# Mutating a nanobody against an HTH OST-type domain

The target is an HTH OST-type domain-containing protein from Rodentibacter trehalosifermentans, or possibly one domain of it.

Target sequence: MKKNDDIESNINYDEIKKAFEKVEKNGTALLSTFAESLNRIGFQYKSHGYKRFFDFCNDLEGYEIISHDDDQTFSIKPQN

Starting nanobody sequence: EVQLVESGGGLVQAGGSLRLSCVASGIRIRLAFIAWYRQPPGNERDWVATIIGDDIDYADSVKGRFTVSRDNAKNTLYLQMNSLEPEDTATYYCWDAIFDIWGQGTLVTVSS

In silico complex, binder last:
Amino acid sequence: MKKNDDIESNINYDEIKKAFEKVEKNGTALLSTFAESLNRIGFQYKSHGYKRFFDFCNDLEGYEIISHDDDQTFSIKPQN
Amino acid sequence: EVQLVESGGGLVQAGGSLRLSCVASGIRIRLAFIAWYRQPPGNERDWVATIIGDDIDYADSVKGRFTVSRDNAKNTLYLQMNSLEPEDTATYYCWDAIFDIWGQGTLVTVSS
């Protein structure tokens, strides 16, 4: 069984959408709040080969990361 | 840049208590995805506890003895360790999952 193929095919985007929608406000969610929502449904970003949650979110198809003014706070939102 | 600094380790007798601190900079601890890990001498790092927002999870081996808390004003995460056993001897690390940042660690030695 090829390791790379399993990683690429394992993300359930319905779960991603559900987790995001539970915690979004005005179309965005704090990265930590999104992580909390994913954790509550048993989603583990590390199982998809990521060390940084930031990198997982940055690669997430259909979403983009927003950096806030303090450069210490990040959010995620669906792409248009 | 994100930095994490652990402190509070030391020598304690079995059955004793110790409080570890993890002071964060470059992130707000209230908004962080942070875990405690420990590395016993000569062994792999073992997960101890995770805090994400209001969710706190513990490894089975520490449940009921260890408690995670935070002080947002001091930007500090705490690990309260009670009923310590010699098997808890380890270097304890805090880790930021968002950016994969580790602290330098603080040594806890539990003597029998």
């Amino acid at each position: 069984m090829k390791k790379n193929d399993d990683i690429e095919s394992n993300i359930n985007y319905d779960e991603i959408k559900k987790a995001f929608e539970k915690v979004e406000k005005n179309g965005t969610a704090l990265l930590s709040t999104f992580a909390e929502s994913l954790n509550r449904i048993g989603f583990q970003y590390k199982s998809h080969g990521y060390k940084r949650f930031f990198d997982f979110c940055n690669d997430l198809e259909g979403y983009e990361i927003i950096s806030h003014d303090d450069d210490q706070t990040f959010s995620i939102k669906p792409q248009n | 840049e994100v930095q994490l600094v652990e402190s509070g380790g030391g020598l304690v007798q079995a059955g004793g208590s110790l409080r570890l601190s993890c002071v964060a900079s470059g992130i707000r601890i209230r908004l962080a995805f942070i875990a405690w890990y420990r590395q016993p001498p000569g062994n792999e790092r073992d997960w101890v506890a995770t805090i994400i927002g209001d969710d706190i999870d513990y490894a089975d081996s520490v449940k009921g003895r260890f408690t995670v808390s935070r002080d947002n004003a001091k930007n500090t995460l705490y690990l309260q360790m009670n009923s310590l056993e010699p098997e808890d001897t380890a270097t304890y690390y805090c880790w930021d999952a968002i950016f994969d940042i580790w602290g330098q660690g603080t040594l806890v030695t539990v003597s029998s």

All structures and binding outcomes described here are computed predictions, not measurements.

## Phe33Leu

The first candidate puts leucine in place of the binder's Phe33, a CDR1 residue resting against target Ala35. The mutation is predicted to weaken binding greatly and is discarded. Leucine reaches target Ser32, Ala35 and Glu36, but binder Arg28 loses its salt bridge to target Asp70, and binder Asp100 its packing against target Lys51. The ring may help seat the whole nanobody.

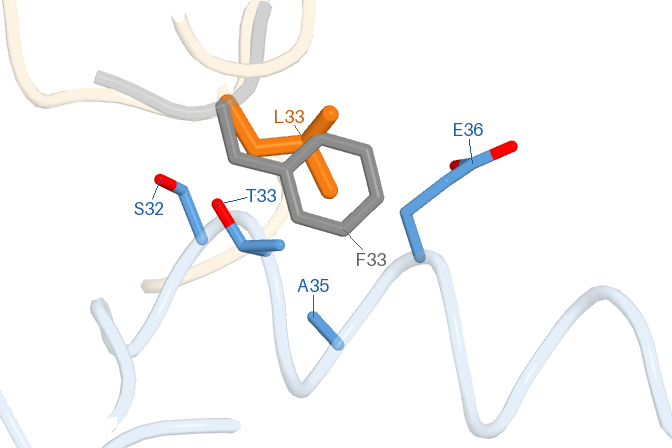
Phe33Leu, with the old binder laid onto the new pose, shows the old side chain in gray, the new in orange, and target Ser32, Thr33, Ala35 and Glu36 in blue. Each close-up shows one of several predicted models, with close polar atoms joined by dashes; the text follows the consensus of the predictions, so the two can differ.

## Ile98Gln

Glutamine replaces Ile98 of CDR3, which nestles against target Leu31, Phe53 and Phe54 and forms backbone hydrogen bonds with both phenylalanines. This is predicted to be severely damaging, so isoleucine stays. The candidate cannot be placed reliably, probably because a polar amide suits this hydrophobic patch poorly.

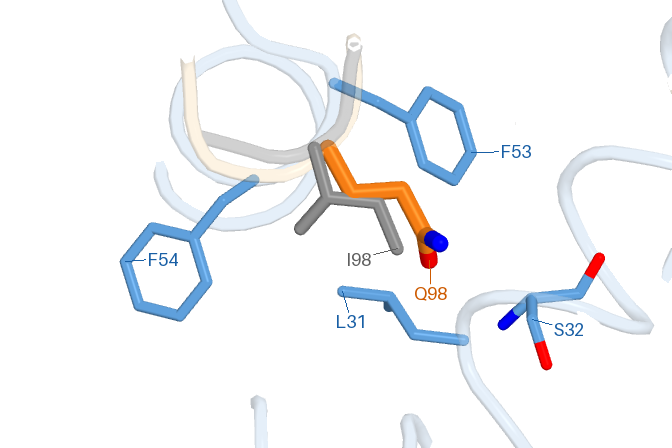
Ile98Gln is shown with target Leu31, Ser32, Phe53 and Phe54.

## Phe99Asn

The binder's neighboring Phe99, which contacts target Phe54 and Phe74, becomes asparagine. Predicted binding weakens sharply, and the mutation is dropped. No dependable binding arrangement emerges, suggesting that the aromatic cluster helps anchor CDR3.

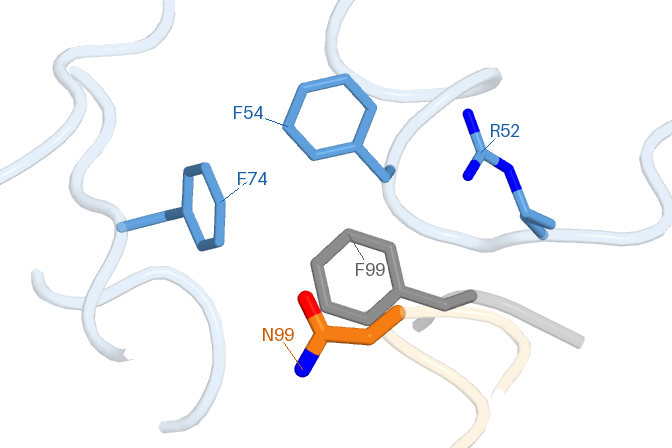
Phe99Asn appears beside target Arg52, Phe54 and Phe74.

## Phe33Ser

Serine replaces binder Phe33, removing the ring beside target Ala35. The change is predicted to be highly damaging and is set aside. The nanobody's position becomes uncertain. As with leucine, a smaller side chain seems unable to stand in for the ring.

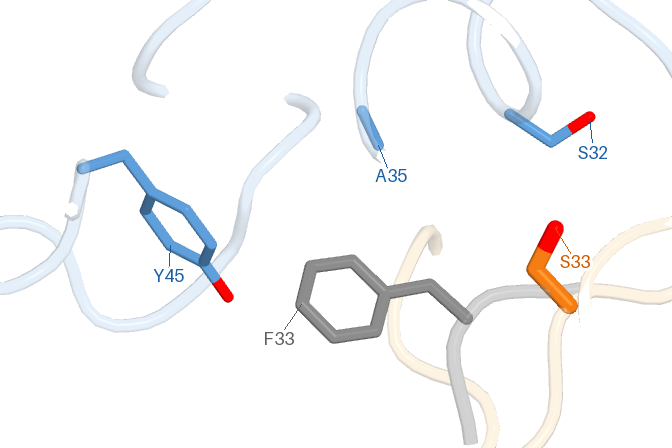
Phe33Ser is drawn with target Ser32, Ala35 and Tyr45.

## Gly26Ser

Gly26 of CDR1, which only grazes target Gln72, becomes serine. The mutation is predicted to be tolerated, with little change, and the parent sequence keeps glycine. Serine makes the same glancing contact, as might be expected at the rim of an interface.

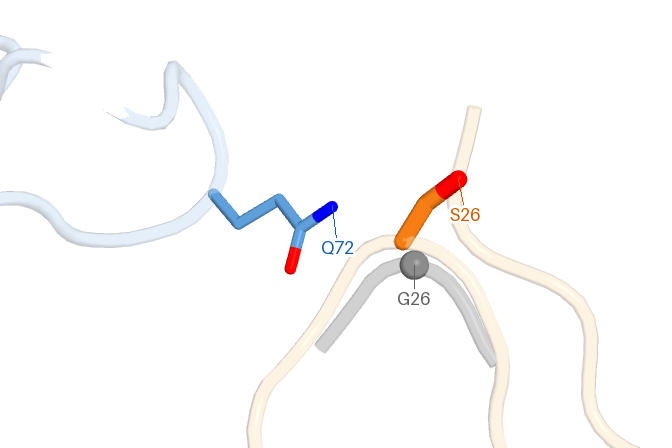
Gly26Ser is shown near target Gln72.

## Ile27Gln

This candidate substitutes glutamine for Ile27, another CDR1 residue that brushes target Gln72. It is predicted to weaken binding and is not retained. Glutamine finds no lasting target contact, and binder Arg28 loses its salt bridge to target Asp70. Isoleucine may therefore support the shape of the loop.

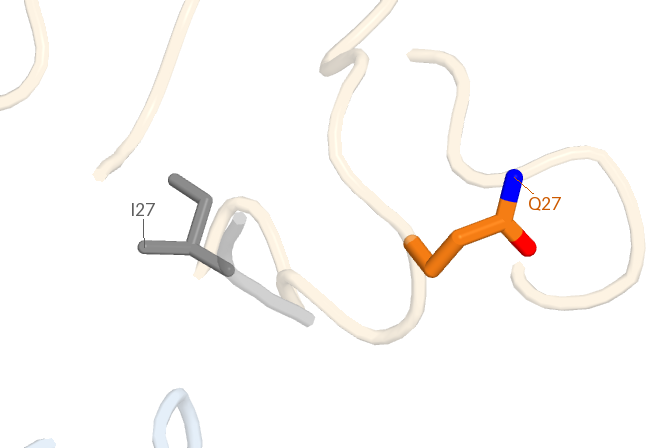
Ile27Gln is shown with the old binder laid onto the new pose and no target residue close enough to draw.

## Phe99Ser

Binder Phe99 gives up its ring, which lies against target Phe54 and Phe74, for serine. The predicted damage is large, so phenylalanine remains. No trustworthy complex results, again suggesting that a small polar group cannot replace aromatic packing.

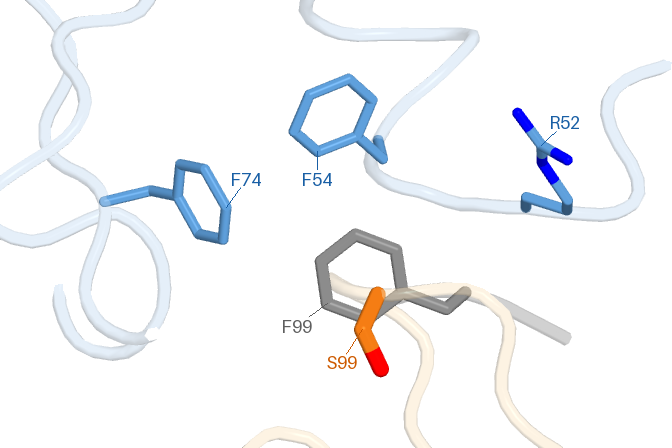
Phe99Ser appears with target Arg52, Phe54 and Phe74.

## Ile27Ser

Serine takes the place of binder Ile27, at the fringe of target Gln72. This mutation is predicted to weaken binding greatly and is rejected. The candidate has no well-defined placement. So faint an original contact cannot explain this, but lost hydrophobic support within CDR1 might.

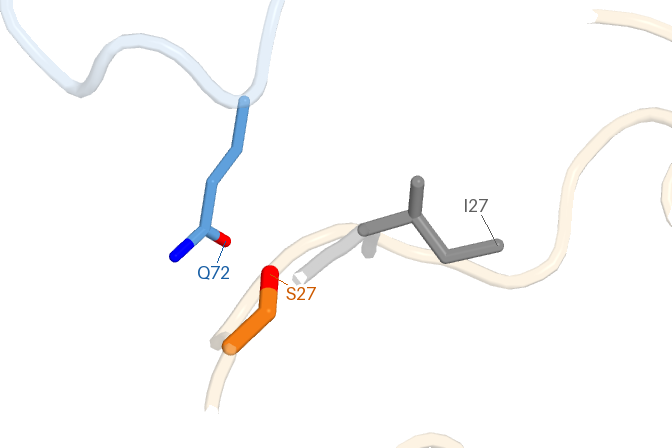
Ile27Ser is shown near target Gln72, with the variant laid onto the earlier design's pose.

## Leu31Tyr

Tyrosine replaces the binder's Leu31 in CDR1, which touches target Thr73 and hydrogen-bonds through its backbone to target Ser32. The mutation is predicted to be advantageous and enters the parent sequence. Tyrosine keeps both interactions and reaches target Leu30, while binder Asp100 gains a salt bridge to target Lys51. The broad ring probably covers nonpolar surface that leucine leaves exposed.

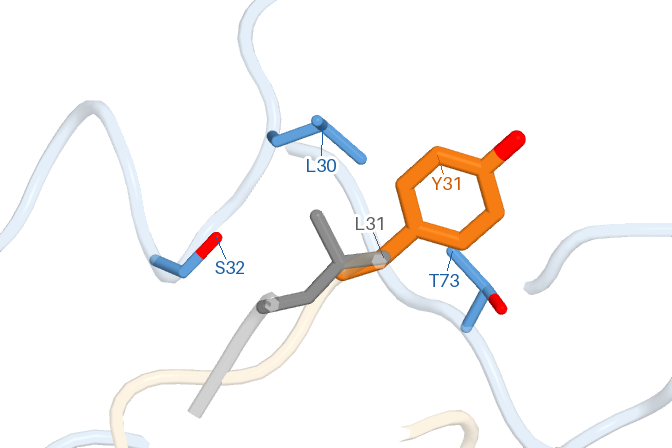
Leu31Tyr is drawn with target Leu30, Ser32 and Thr73.

## Gly53Glu

Gly53 of CDR2, which has no persistent target contact, becomes glutamate. This is predicted to strengthen binding and is carried forward with Leu31Tyr. Glutamate lies against target Leu30 and Thr33, so added packing may matter more than charge. Elsewhere, binder Arg28 trades its salt bridge with target Asp70 for a backbone hydrogen bond with target Gln72, and binder Asp100 loses packing against target Lys51 and Arg52.

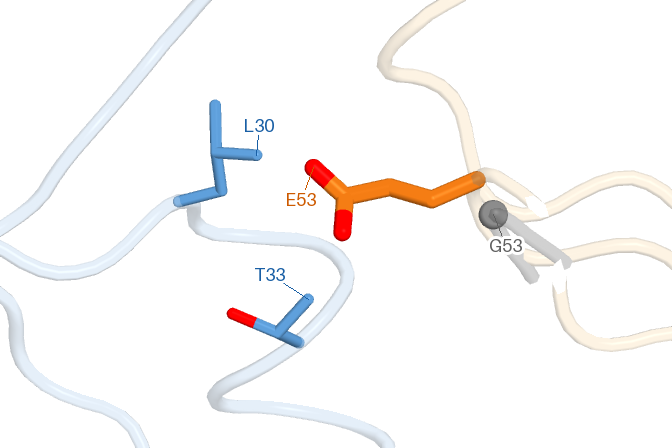
Gly53Glu appears beside target Leu30 and Thr33.

## Ile27Trp

Binder Ile27, scarcely in contact with target Gln72, is enlarged to tryptophan. The candidate is predicted to bind far more weakly and is abandoned. Tryptophan does press against Gln72, and binder Asp100 regains target Arg52, so the contacts do not explain the loss. The loop may need isoleucine's shape as well as its hydrophobicity.

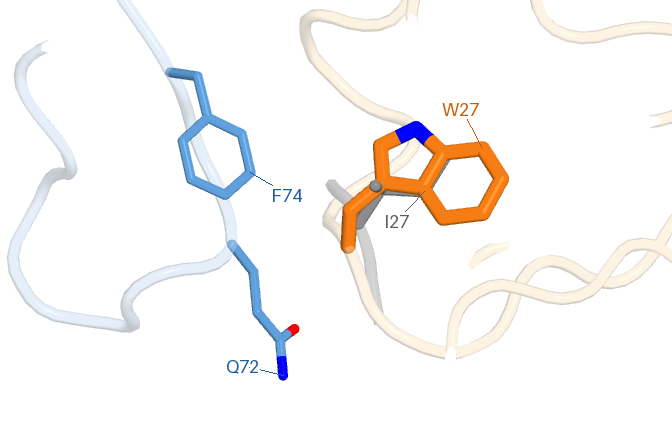
Ile27Trp is shown with target Gln72 and Phe74.

## Tyr31Arg

Arginine replaces binder Tyr31, which meets target Leu30 and Thr73 and bonds through its backbone to target Ser32. The mutation is predicted to be damaging, and tyrosine stays. All these contacts persist, but a flexible, charged chain probably covers Leu30 less well than a ring does.

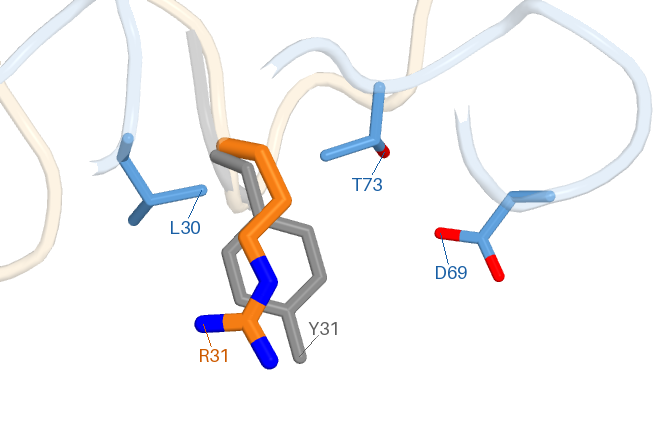
Tyr31Arg is drawn with target Leu30, Asp69 and Thr73.

## Phe99Tyr

This mutation adds a hydroxyl to binder Phe99, the partner of target Phe54 and Phe74. It is predicted to weaken binding and is not kept. Tyrosine holds Phe54 but loses Phe74. Binder Arg28 also loses its backbone bond to target Gln72, although binder Asp100 gains a salt bridge to target Lys46. Even modest polarity seems to disturb the aromatic cluster.

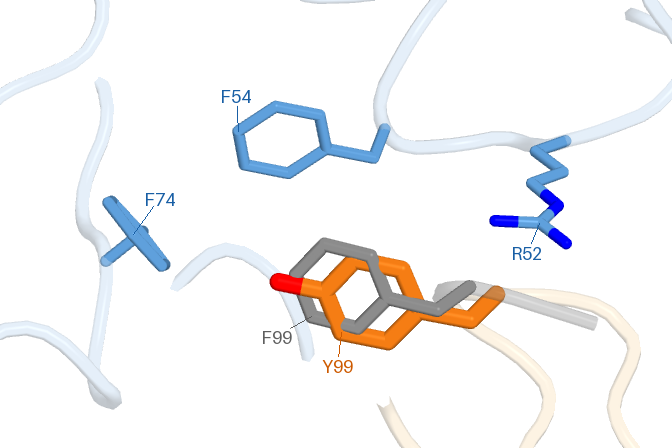
Phe99Tyr appears with target Arg52, Phe54 and Phe74.

## Asp100Glu

Asp100 of CDR3, now salt-bridged to target Lys51, is lengthened to glutamate. Predicted to be advantageous, the mutation joins Leu31Tyr and Gly53Glu in the parent sequence. The salt bridge moves to target Lys46, and the extra methylene may let the acid sit more comfortably in this basic region.

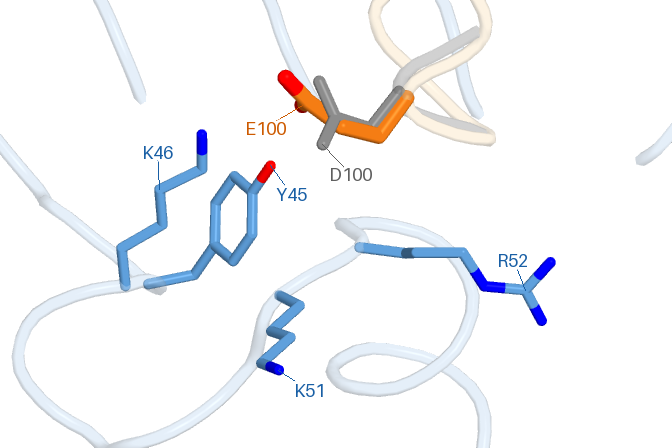
Asp100Glu is shown among target Tyr45, Lys46, Lys51 and Arg52.

## Asp55Lys

Lysine reverses the charge of Asp55 in CDR2, which pairs with target Arg40 but lies near the like-charged target Glu36. The reversal is predicted to be tolerated without clear gain, so aspartate remains. Lysine pairs with Glu36 and lies near Arg40, apparently leaving a similar balance of attraction and repulsion.

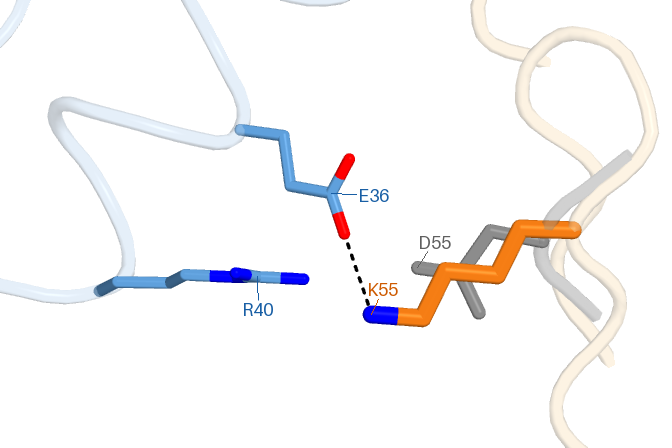
Asp55Lys is drawn with target Glu36 and Arg40.

## Glu100Asn

Binder Glu100, salt-bridged to target Lys46, becomes neutral asparagine. Predicted binding is about the same, and the parent sequence keeps glutamate. Asparagine hydrogen-bonds to the backbone of target Lys51 and leans on target Arg52, which may make up for the missing salt bridge.

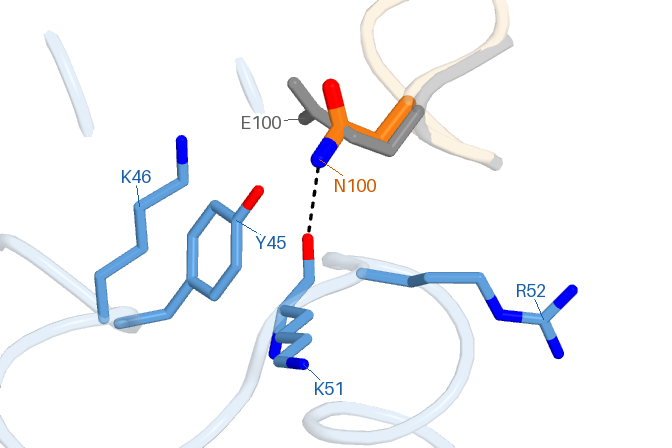
Glu100Asn appears among target Tyr45, Lys46, Lys51 and Arg52.

## Ile98Ser

Serine replaces binder Ile98, whose side chain meets target Leu31, Phe53 and Phe54. The mutation is predicted to be very damaging and is discarded. The backbone hydrogen bonds to both phenylalanines survive, but the packing disappears. Together with the glutamine result, this suggests that the site needs a hydrophobic side chain.

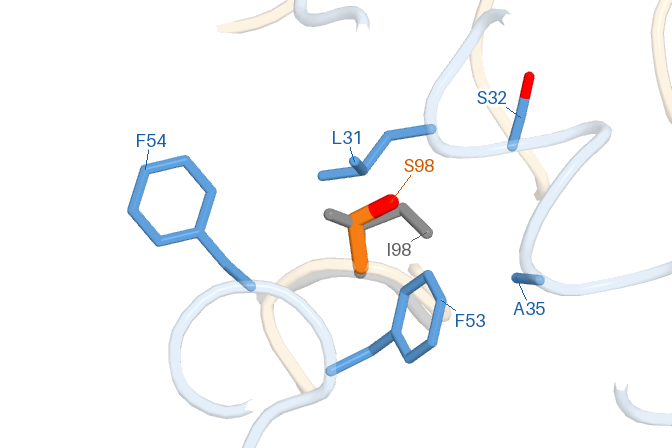
Ile98Ser is shown with target Leu31, Ser32, Ala35, Phe53 and Phe54.

## Ile52Phe

Ile52 of CDR2, which rests against target Ser32 and Glu36, becomes phenylalanine. This is predicted to weaken binding greatly, so isoleucine stays. The ring keeps those contacts and adds target Thr33, to which binder Glu53 now hydrogen-bonds. However, binder Phe33 loses target Ser32 and Ala35, and binder Arg28 loses target Asp69. The added bulk probably displaces neighboring parts of the interface.

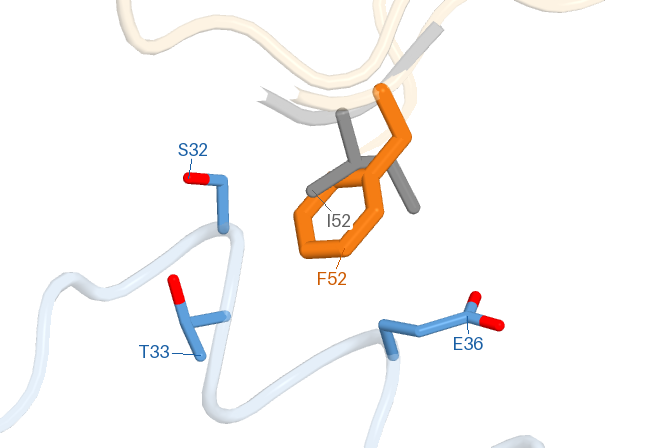
Ile52Phe is drawn with target Ser32, Thr33 and Glu36.

## Leu31Tyr, Gly53Glu and Asp100Glu together

The best design carries these three mutations. It is predicted to bind far better than the starting nanobody, and its interface is modelled with confidence.

Final sequence: EVQLVESGGGLVQAGGSLRLSCVASGIRIRYAFIAWYRQPPGNERDWVATIIEDDIDYADSVKGRFTVSRDNAKNTLYLQMNSLEPEDTATYYCWDAIFEIWGQGTLVTVSS

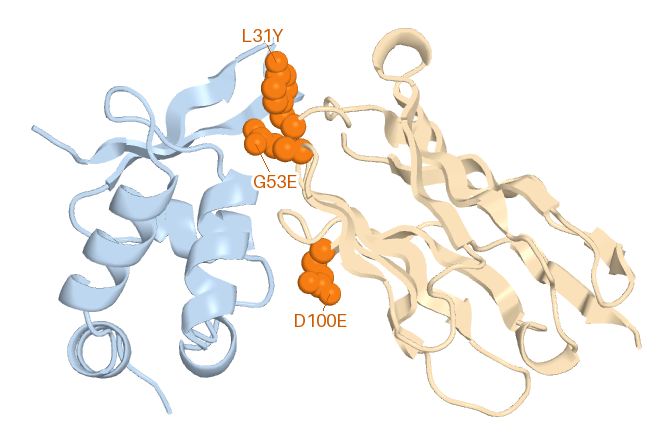
The whole final complex shows the target in pale blue, the binder in pale orange, and side chains that differ from the start as orange spheres.

## What this target wants from a binder

The predictions favor a hydrophobic CDR3 anchor. Binder Ile98 fits against target Leu31, Phe53 and Phe54, supported by backbone hydrogen bonds, while binder Phe99 brings a nonpolar ring to target Phe54 and Phe74. They also favor aromatic residues in CDR1, with Phe33 against target Ser32, Ala35 and Glu36, and Tyr31 against target Leu30 and Thr73. In CDR2, Glu53 extends the packing over target Leu30 and Thr33.

Charge appears more negotiable. Binder position 55 accepts aspartate or lysine, and position 100 does about as well with asparagine as with glutamate, which is preferred to aspartate.

The predictions argue against polar side chains at binder positions 98 and 99, smaller ones at 33, arginine at 31 and a bulky ring at 52. They also favor leaving binder Ile27 alone, since it may shape CDR1 despite hardly meeting the target.